# Minibinder substitutions against Mycobacterium leprae peroxynitrite isomerase

The target is peroxynitrite isomerase from Mycobacterium leprae.

Target sequence: MPSDLCPDLQALAPLLGSWVGRGMGKYPTIQPFEYLEEVVFSHLDRPFLTYTQKTRAITDGKPLHAETGYLRVPQPGHIELVLAHHSDIAEIEVGTYSVTGDLIEVELVTTTIGLVPTAKQVTALGRFFRIDGDEFAYSVQMGAVGQPLQDHLVAVLHRKQ

Starting binder sequence: MYTEEEKEEVKKVIEAAAYFSKRYSKRYGENYEENKARLKALIEYYKAGGSISDDELAPDYKL

Backbone model:
Amino acid sequence: MPSDLCPDLQALAPLLGSWVGRGMGKYPTIQPFEYLEEVVFSHLDRPFLTYTQKTRAITDGKPLHAETGYLRVPQPGHIELVLAHHSDIAEIEVGTYSVTGDLIEVELVTTTIGLVPTAKQVTALGRFFRIDGDEFAYSVQMGAVGQPLQDHLVAVLHRKQ
Amino acid sequence: MYTEEEKEEVKKVIEAAAYFSKRYSKRYGENYEENKARLKALIEYYKAGGSISDDELAPDYKL
């Protein structure tokens, strides 16, 4: 375990590093699509992890989405995620994590979404993570543009070597 | 047409989607049949690419 990682974050140490993989998106208002993704979790010897992600189109490698933020563990088994999307959304999600051997499972749901005036009307977001050794999978649920909360994205990433 | 490496990546994403669909149903109270239909539609999307058959998916994720 990293000796400089805050004690409250030690259970989440397997998240640290760079992850690359493939994701898929769908929503009632768009055509289904696939993407490549890179996710990075790191720390600065402070009681939070930094989080960045970016995606690219599979067909031509052009940038699609980016977001960045911070992940905190205010008490054992609890997570707070504060982040901003490149698409003019800021959000706060809260939830829980559990650890079973090498398996880490996370559930998060929004408490607050901030939109700039020109942003798409996103009303809710939720996330599940599954970290199992060298595999990091996630899903995103979204309510937006008159649609109820529902599955939007799913991805599977592996450690970048 | 997916390469063999891409086919394995897509299989993993489909399997993850099935796993998270169960988590979603438990958290948000959505019924099982609706989630089966969503997963089936995702699988049909990838089969339309001509690269993955039902026989190539793990048994736990077949509908």

All structures and outcomes here are computed predictions, and none has been verified by measurement.

## Y24->F, Y46->F and S51->N

The combination of Y24->F, Y46->F and S51->N is predicted to be tolerated, with binding about unchanged. Without its hydroxyl, binder loop residue 24 loses a hydrogen bond to the backbone of target L149, and it leaves target F128. New hydrogen bonds from binder N31 and N35 to target L149 and D151 may compensate. Binder F46 adds contact with target P32, while N51 has no steady partner. The starting design is retained.

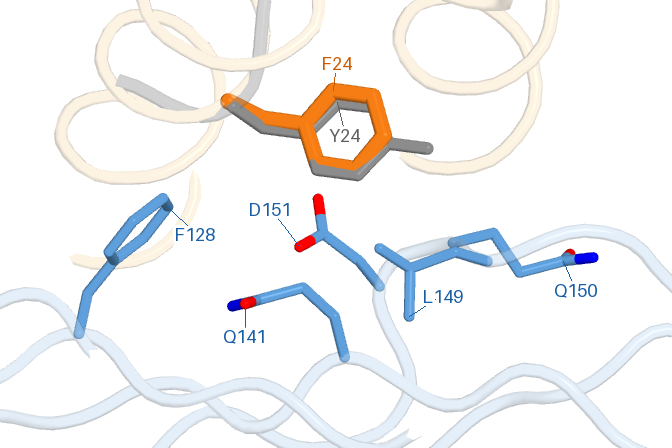
Y24->F is shown with the old side chain in gray, the new one in orange, and target F128, Q141, L149, Q150 and D151 in blue. Dashes in these pictures mark polar contacts in a single prediction; the text follows the consensus of the predictions, so the two can differ.

## Y24->F, Y32->A and Y46->F

The candidate with Y24->F, Y32->A and Y46->F is expected to be a stronger binder, and becomes the best design so far. Binder F24 lies against target Q141, L149 and Q150, and F46 stays on target M24 and E34. Position 32, in helix 2, has no lasting target contact before or after. The contacts do not explain the gain.

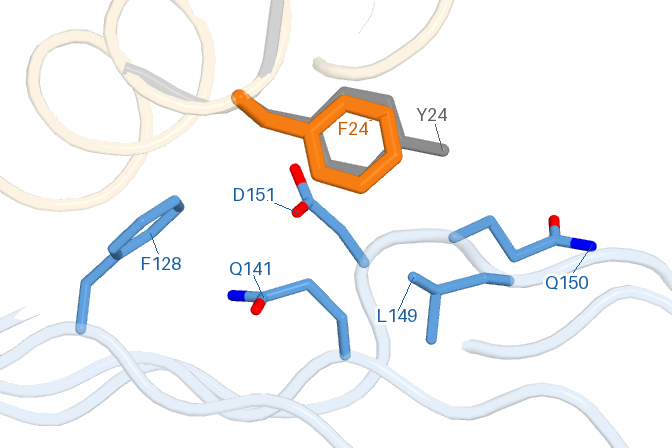
Y24->F is shown among target F128, Q141, L149, Q150 and D151.

## E6->Y, V10->Y and Y19->R

Together, E6->Y, V10->Y and Y19->R are predicted to be severely damaging, and the binder can no longer be placed reliably. The original helix 1 residues supply a salt bridge to target R22 (E6), packing against target R22 and M24 (V10), and a hydrogen bond to target E105 (Y19). Lost charge pairing or added bulk could be responsible. None of the substitutions is kept.

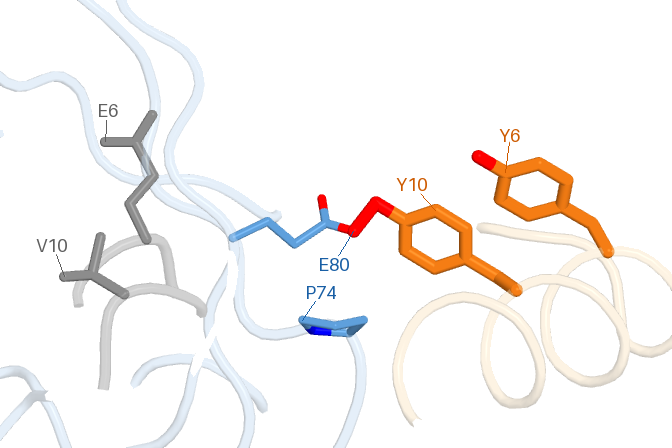
V10->Y and E6->Y are shown near target P74 and E80, with the old binder overlaid on the new pose.

## F24->Y

Restoring tyrosine with F24->Y is predicted to boost binding, and is carried forward. The binder shifts, and the ring moves from target Q141, L149 and Q150 to E107 and F128. Binder R27 gains hydrogen bonds to target Q141 and the L108 backbone, and binder Y28 also meets Q141. The starting tyrosine's hydrogen bond does not return, so the benefit may come from a better-seated loop.

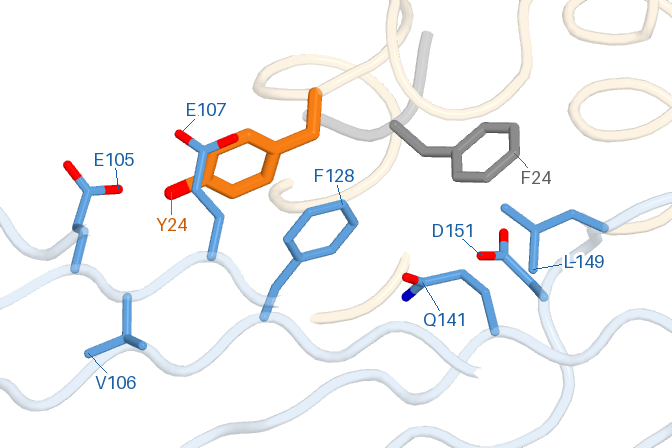
F24->Y is shown with nearby target residues including E107, F128, Q141 and L149.

## Y2->H, V13->L and R23->Y

With Y2->H, V13->L and R23->Y, the candidate is expected to be a much weaker binder than the best design so far, and is set aside. Binder H2 still hydrogen-bonds to target E34 but no longer rests against it. Binder Y23 replaces a salt bridge to target E105 with a hydrogen bond. The larger L13 leaves target M24 for R22, G23 and A155, and the shifted binder lifts its Y24 off target E107 and F128. These effects cannot be separated.

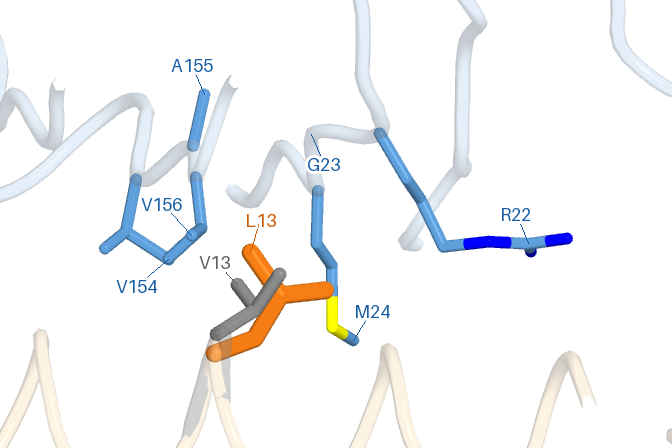
V13->L is shown beside target R22, G23, M24, V154, A155 and V156.

## R27->V

R27->V is predicted to diminish binding. This binder loop arginine stretches across target V109, F128, Q141 and L149, hydrogen-bonding to Q141 and the L108 backbone. Valine retains only the F128 contact, and the pose shifts. Both reach and hydrogen-bond donors seem useful here, and R27 stays.

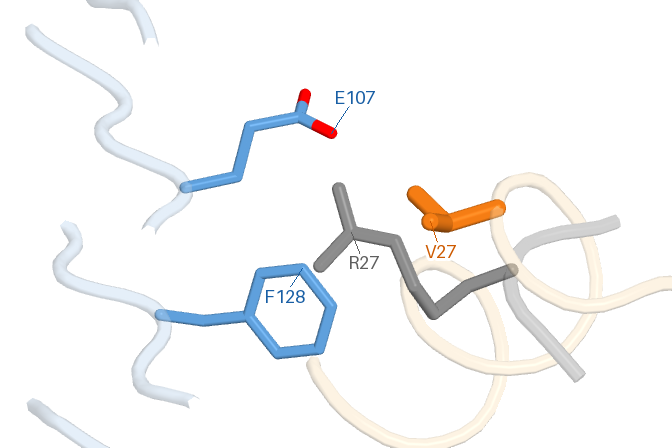
R27->V is shown with target E107 and F128, with the old binder superimposed on the new pose.

## S51->N

S51->N is predicted to be advantageous and joins the best design so far. Neither side chain at this binder loop position makes steady contact with the target, so the interface offers no explanation.

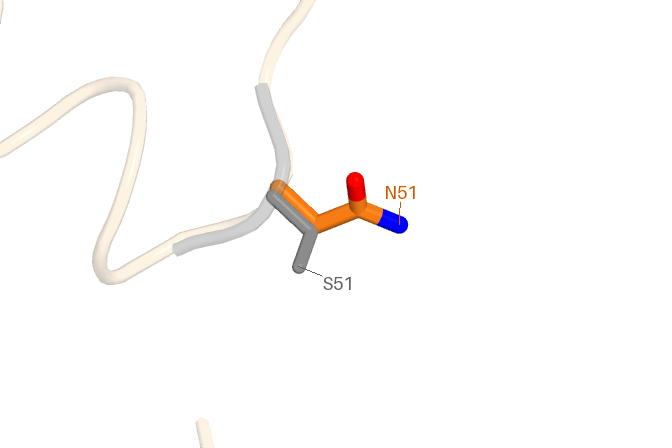
S51->N is shown with no target residue close enough to draw.

## Y45->W

Y45->W is predicted to be tolerated, leaving binding much the same. Either ring at this helix 2 position rests on target P32, which suggests that tyrosine already offers the proline enough aromatic surface. The binder keeps Y45.

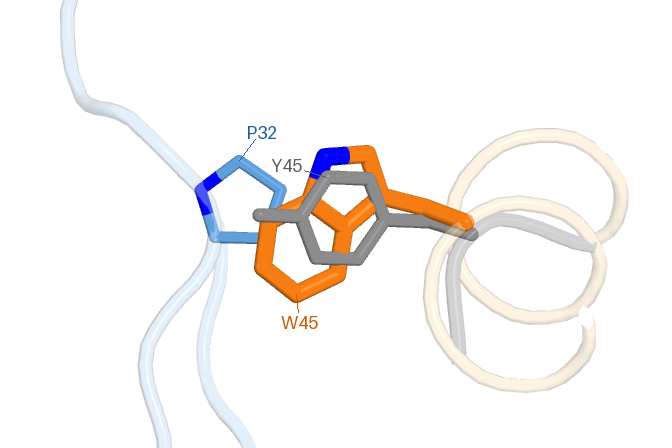
Y45->W is shown next to target P32.

## V10->Y, V13->I and A17->Y

Combining V10->Y, V13->I and A17->Y is predicted to diminish binding sharply. Binder Y10 gains hydrogen bonds to target R22 and E34, and binder Y17 to target D151. However, positions 10 and 13 both leave target M24, and the shifted binder loses the salt bridge from its K12 to target E135. The added bulk probably keeps helix 1 from lying closely on the target's strands. The candidate is dropped.

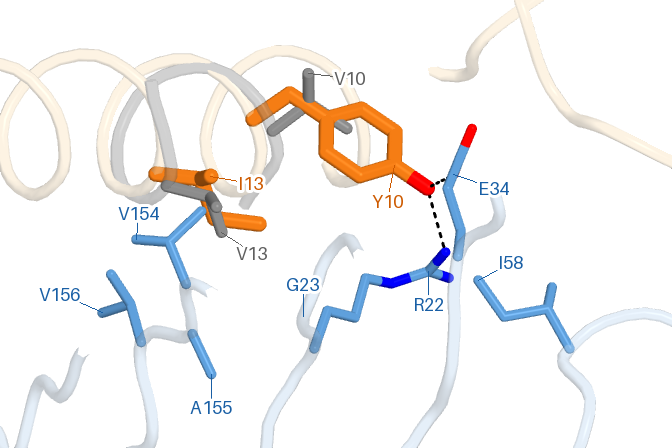
V13->I and V10->Y are shown with target residues including R22, E34, V154 and V156.

## V10->K

V10->K is predicted to be highly damaging, so valine remains. Lysine forms a salt bridge with target E34 but gives up valine's packing against target R22 and M24. The pose shifts, and binder Y2 loses its own hold on E34. A compact nonpolar side chain appears to suit this spot better than a new charge pair.

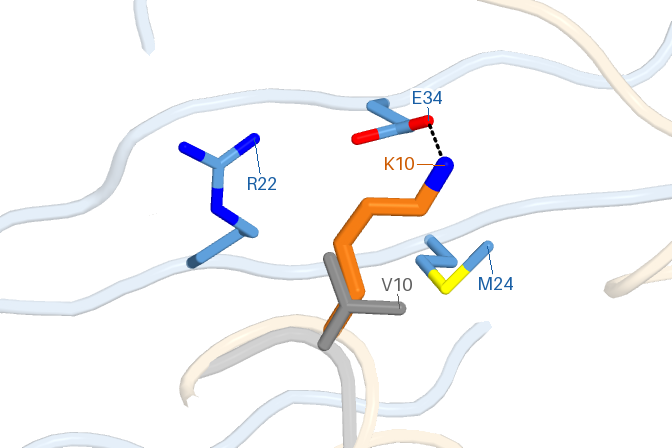
V10->K is shown with target R22, M24 and E34.

## Y2->N

The Y2->N candidate is expected to be a far weaker binder and is not kept. In the binder's N-terminal loop, tyrosine lies against target E34 and hydrogen-bonds to it, whereas the shorter asparagine finds no stable partner. As the binder moves, its E6 loses the salt bridge to target R22 and its V10 leaves target M24. Y2 may therefore anchor the start of helix 1.

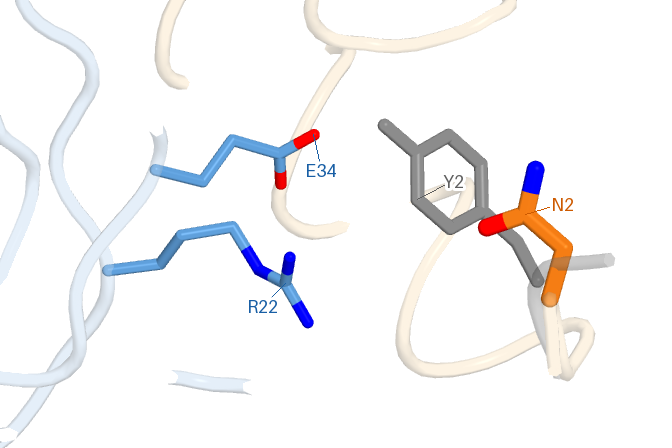
Y2->N is shown with target R22 and E34.

## T3->N, Y24->F and R38->K

As a set, T3->N, Y24->F and R38->K are predicted to diminish binding greatly. Binder F24 keeps target F128 but loses E107. In helix 2, R38 hydrogen-bonds to target Q150, while the shorter lysine only grazes Q150 and D151. Binder position 3 has no steady contact either way. Binder V10 and V13 also leave target M24. No single substitution can be blamed, and all are discarded.

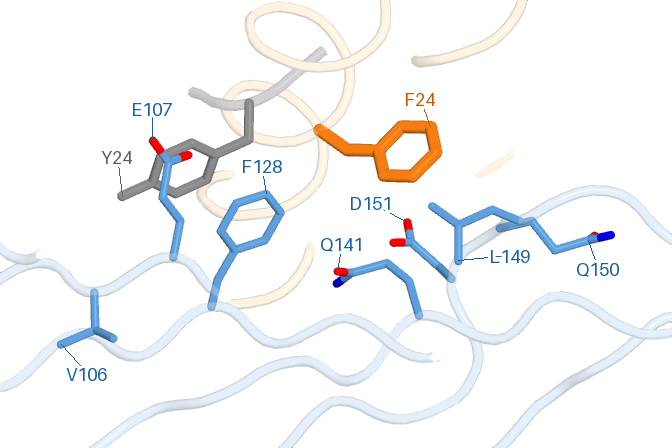
Y24->F is shown with target residues including E107, F128, Q141 and Q150.

## Y24->F, G29->P and K40->E

Y24->F, G29->P and K40->E are expected to give a weaker binder, and are not adopted. Binder F24 again leaves target E107, and binder R27 loses its hydrogen bond to the target L108 backbone. Binder positions 29 and 40 form no persistent target contacts, although swapping flexible glycine for proline could alter the loop.

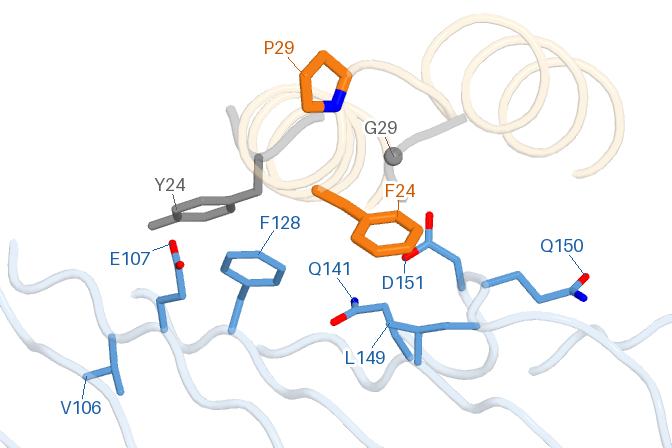
Y24->F and G29->P are shown with target residues including E107, F128, L149 and D151.

## Y28->K

Y28->K is predicted to be very damaging, leaving no reliable binding pose. The binder loop tyrosine covers target Q141, Q150 and D151 and hydrogen-bonds to D151. Lysine could in principle pair with that aspartate, but its flexible chain apparently cannot replace the ring. Y28 is retained.

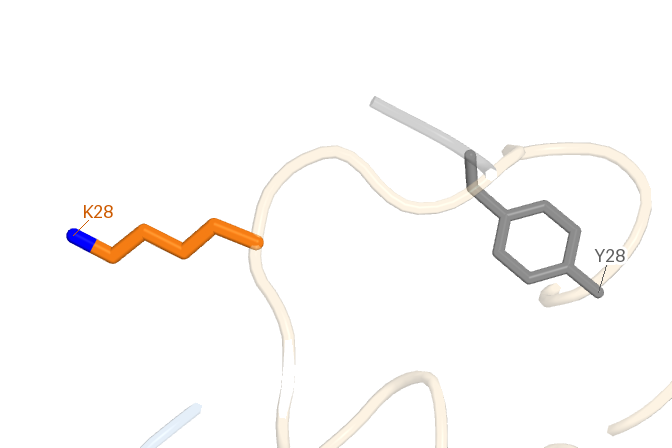
Y28->K is shown with the old binder overlaid on the new pose and no target residue near enough to draw.

## F46->Y

The reversion F46->Y is predicted to diminish binding steeply, so F46 stays. Both rings at this helix 2 position touch target M24 and E34, but tyrosine loses P32. Binder V10 also leaves target M24, and the salt bridge from binder K12 to target E135 breaks. The hydroxyl may fit poorly in this partly nonpolar patch, though the local change is small for so large an effect.

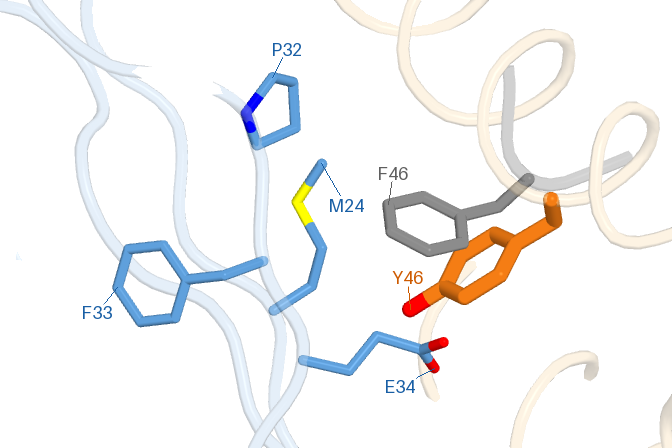
F46->Y is shown with target M24, P32, F33 and E34.

## The design with Y32->A, Y46->F and S51->N

The best design overall carries Y32->A, Y46->F and S51->N, and is expected to be a much stronger binder than the starting design.

Final binder sequence: MYTEEEKEEVKKVIEAAAYFSKRYSKRYGENAEENKARLKALIEYFKAGGNISDDELAPDYKL

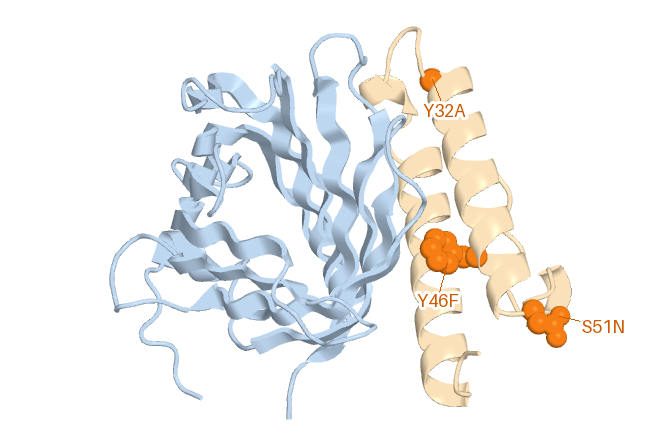
The final complex is shown with the target in pale blue, the binder in pale orange, and the Y32->A, Y46->F and S51->N side chains as orange spheres.

## What this target wants from a binder

The predictions favor a helix with compact nonpolar side chains, V10, V13 and A17, over target M24, V154 and V156. Binder F20, never varied, covers the strands around target F128 and Y138. Salt bridges border this patch, joining binder E6 and E9 to target R22, binder K12 to target E135, and binder R23 to target E105.

Single substitutions favor binder Y2 at target E34, tyrosine over phenylalanine at binder position 24, and the long, hydrogen-bonding R27 and aromatic Y28 near target Q141. In helix 2, position 46 prefers phenylalanine to tyrosine, while 45 accepts tyrosine or tryptophan. Binder N51 is favored for reasons the contacts do not show.

The predictions argue against lysine at binder positions 10 or 28, short side chains at 2 or 27, and enlarging several inward-facing helix 1 residues at once, even when that adds hydrogen bonds to the target.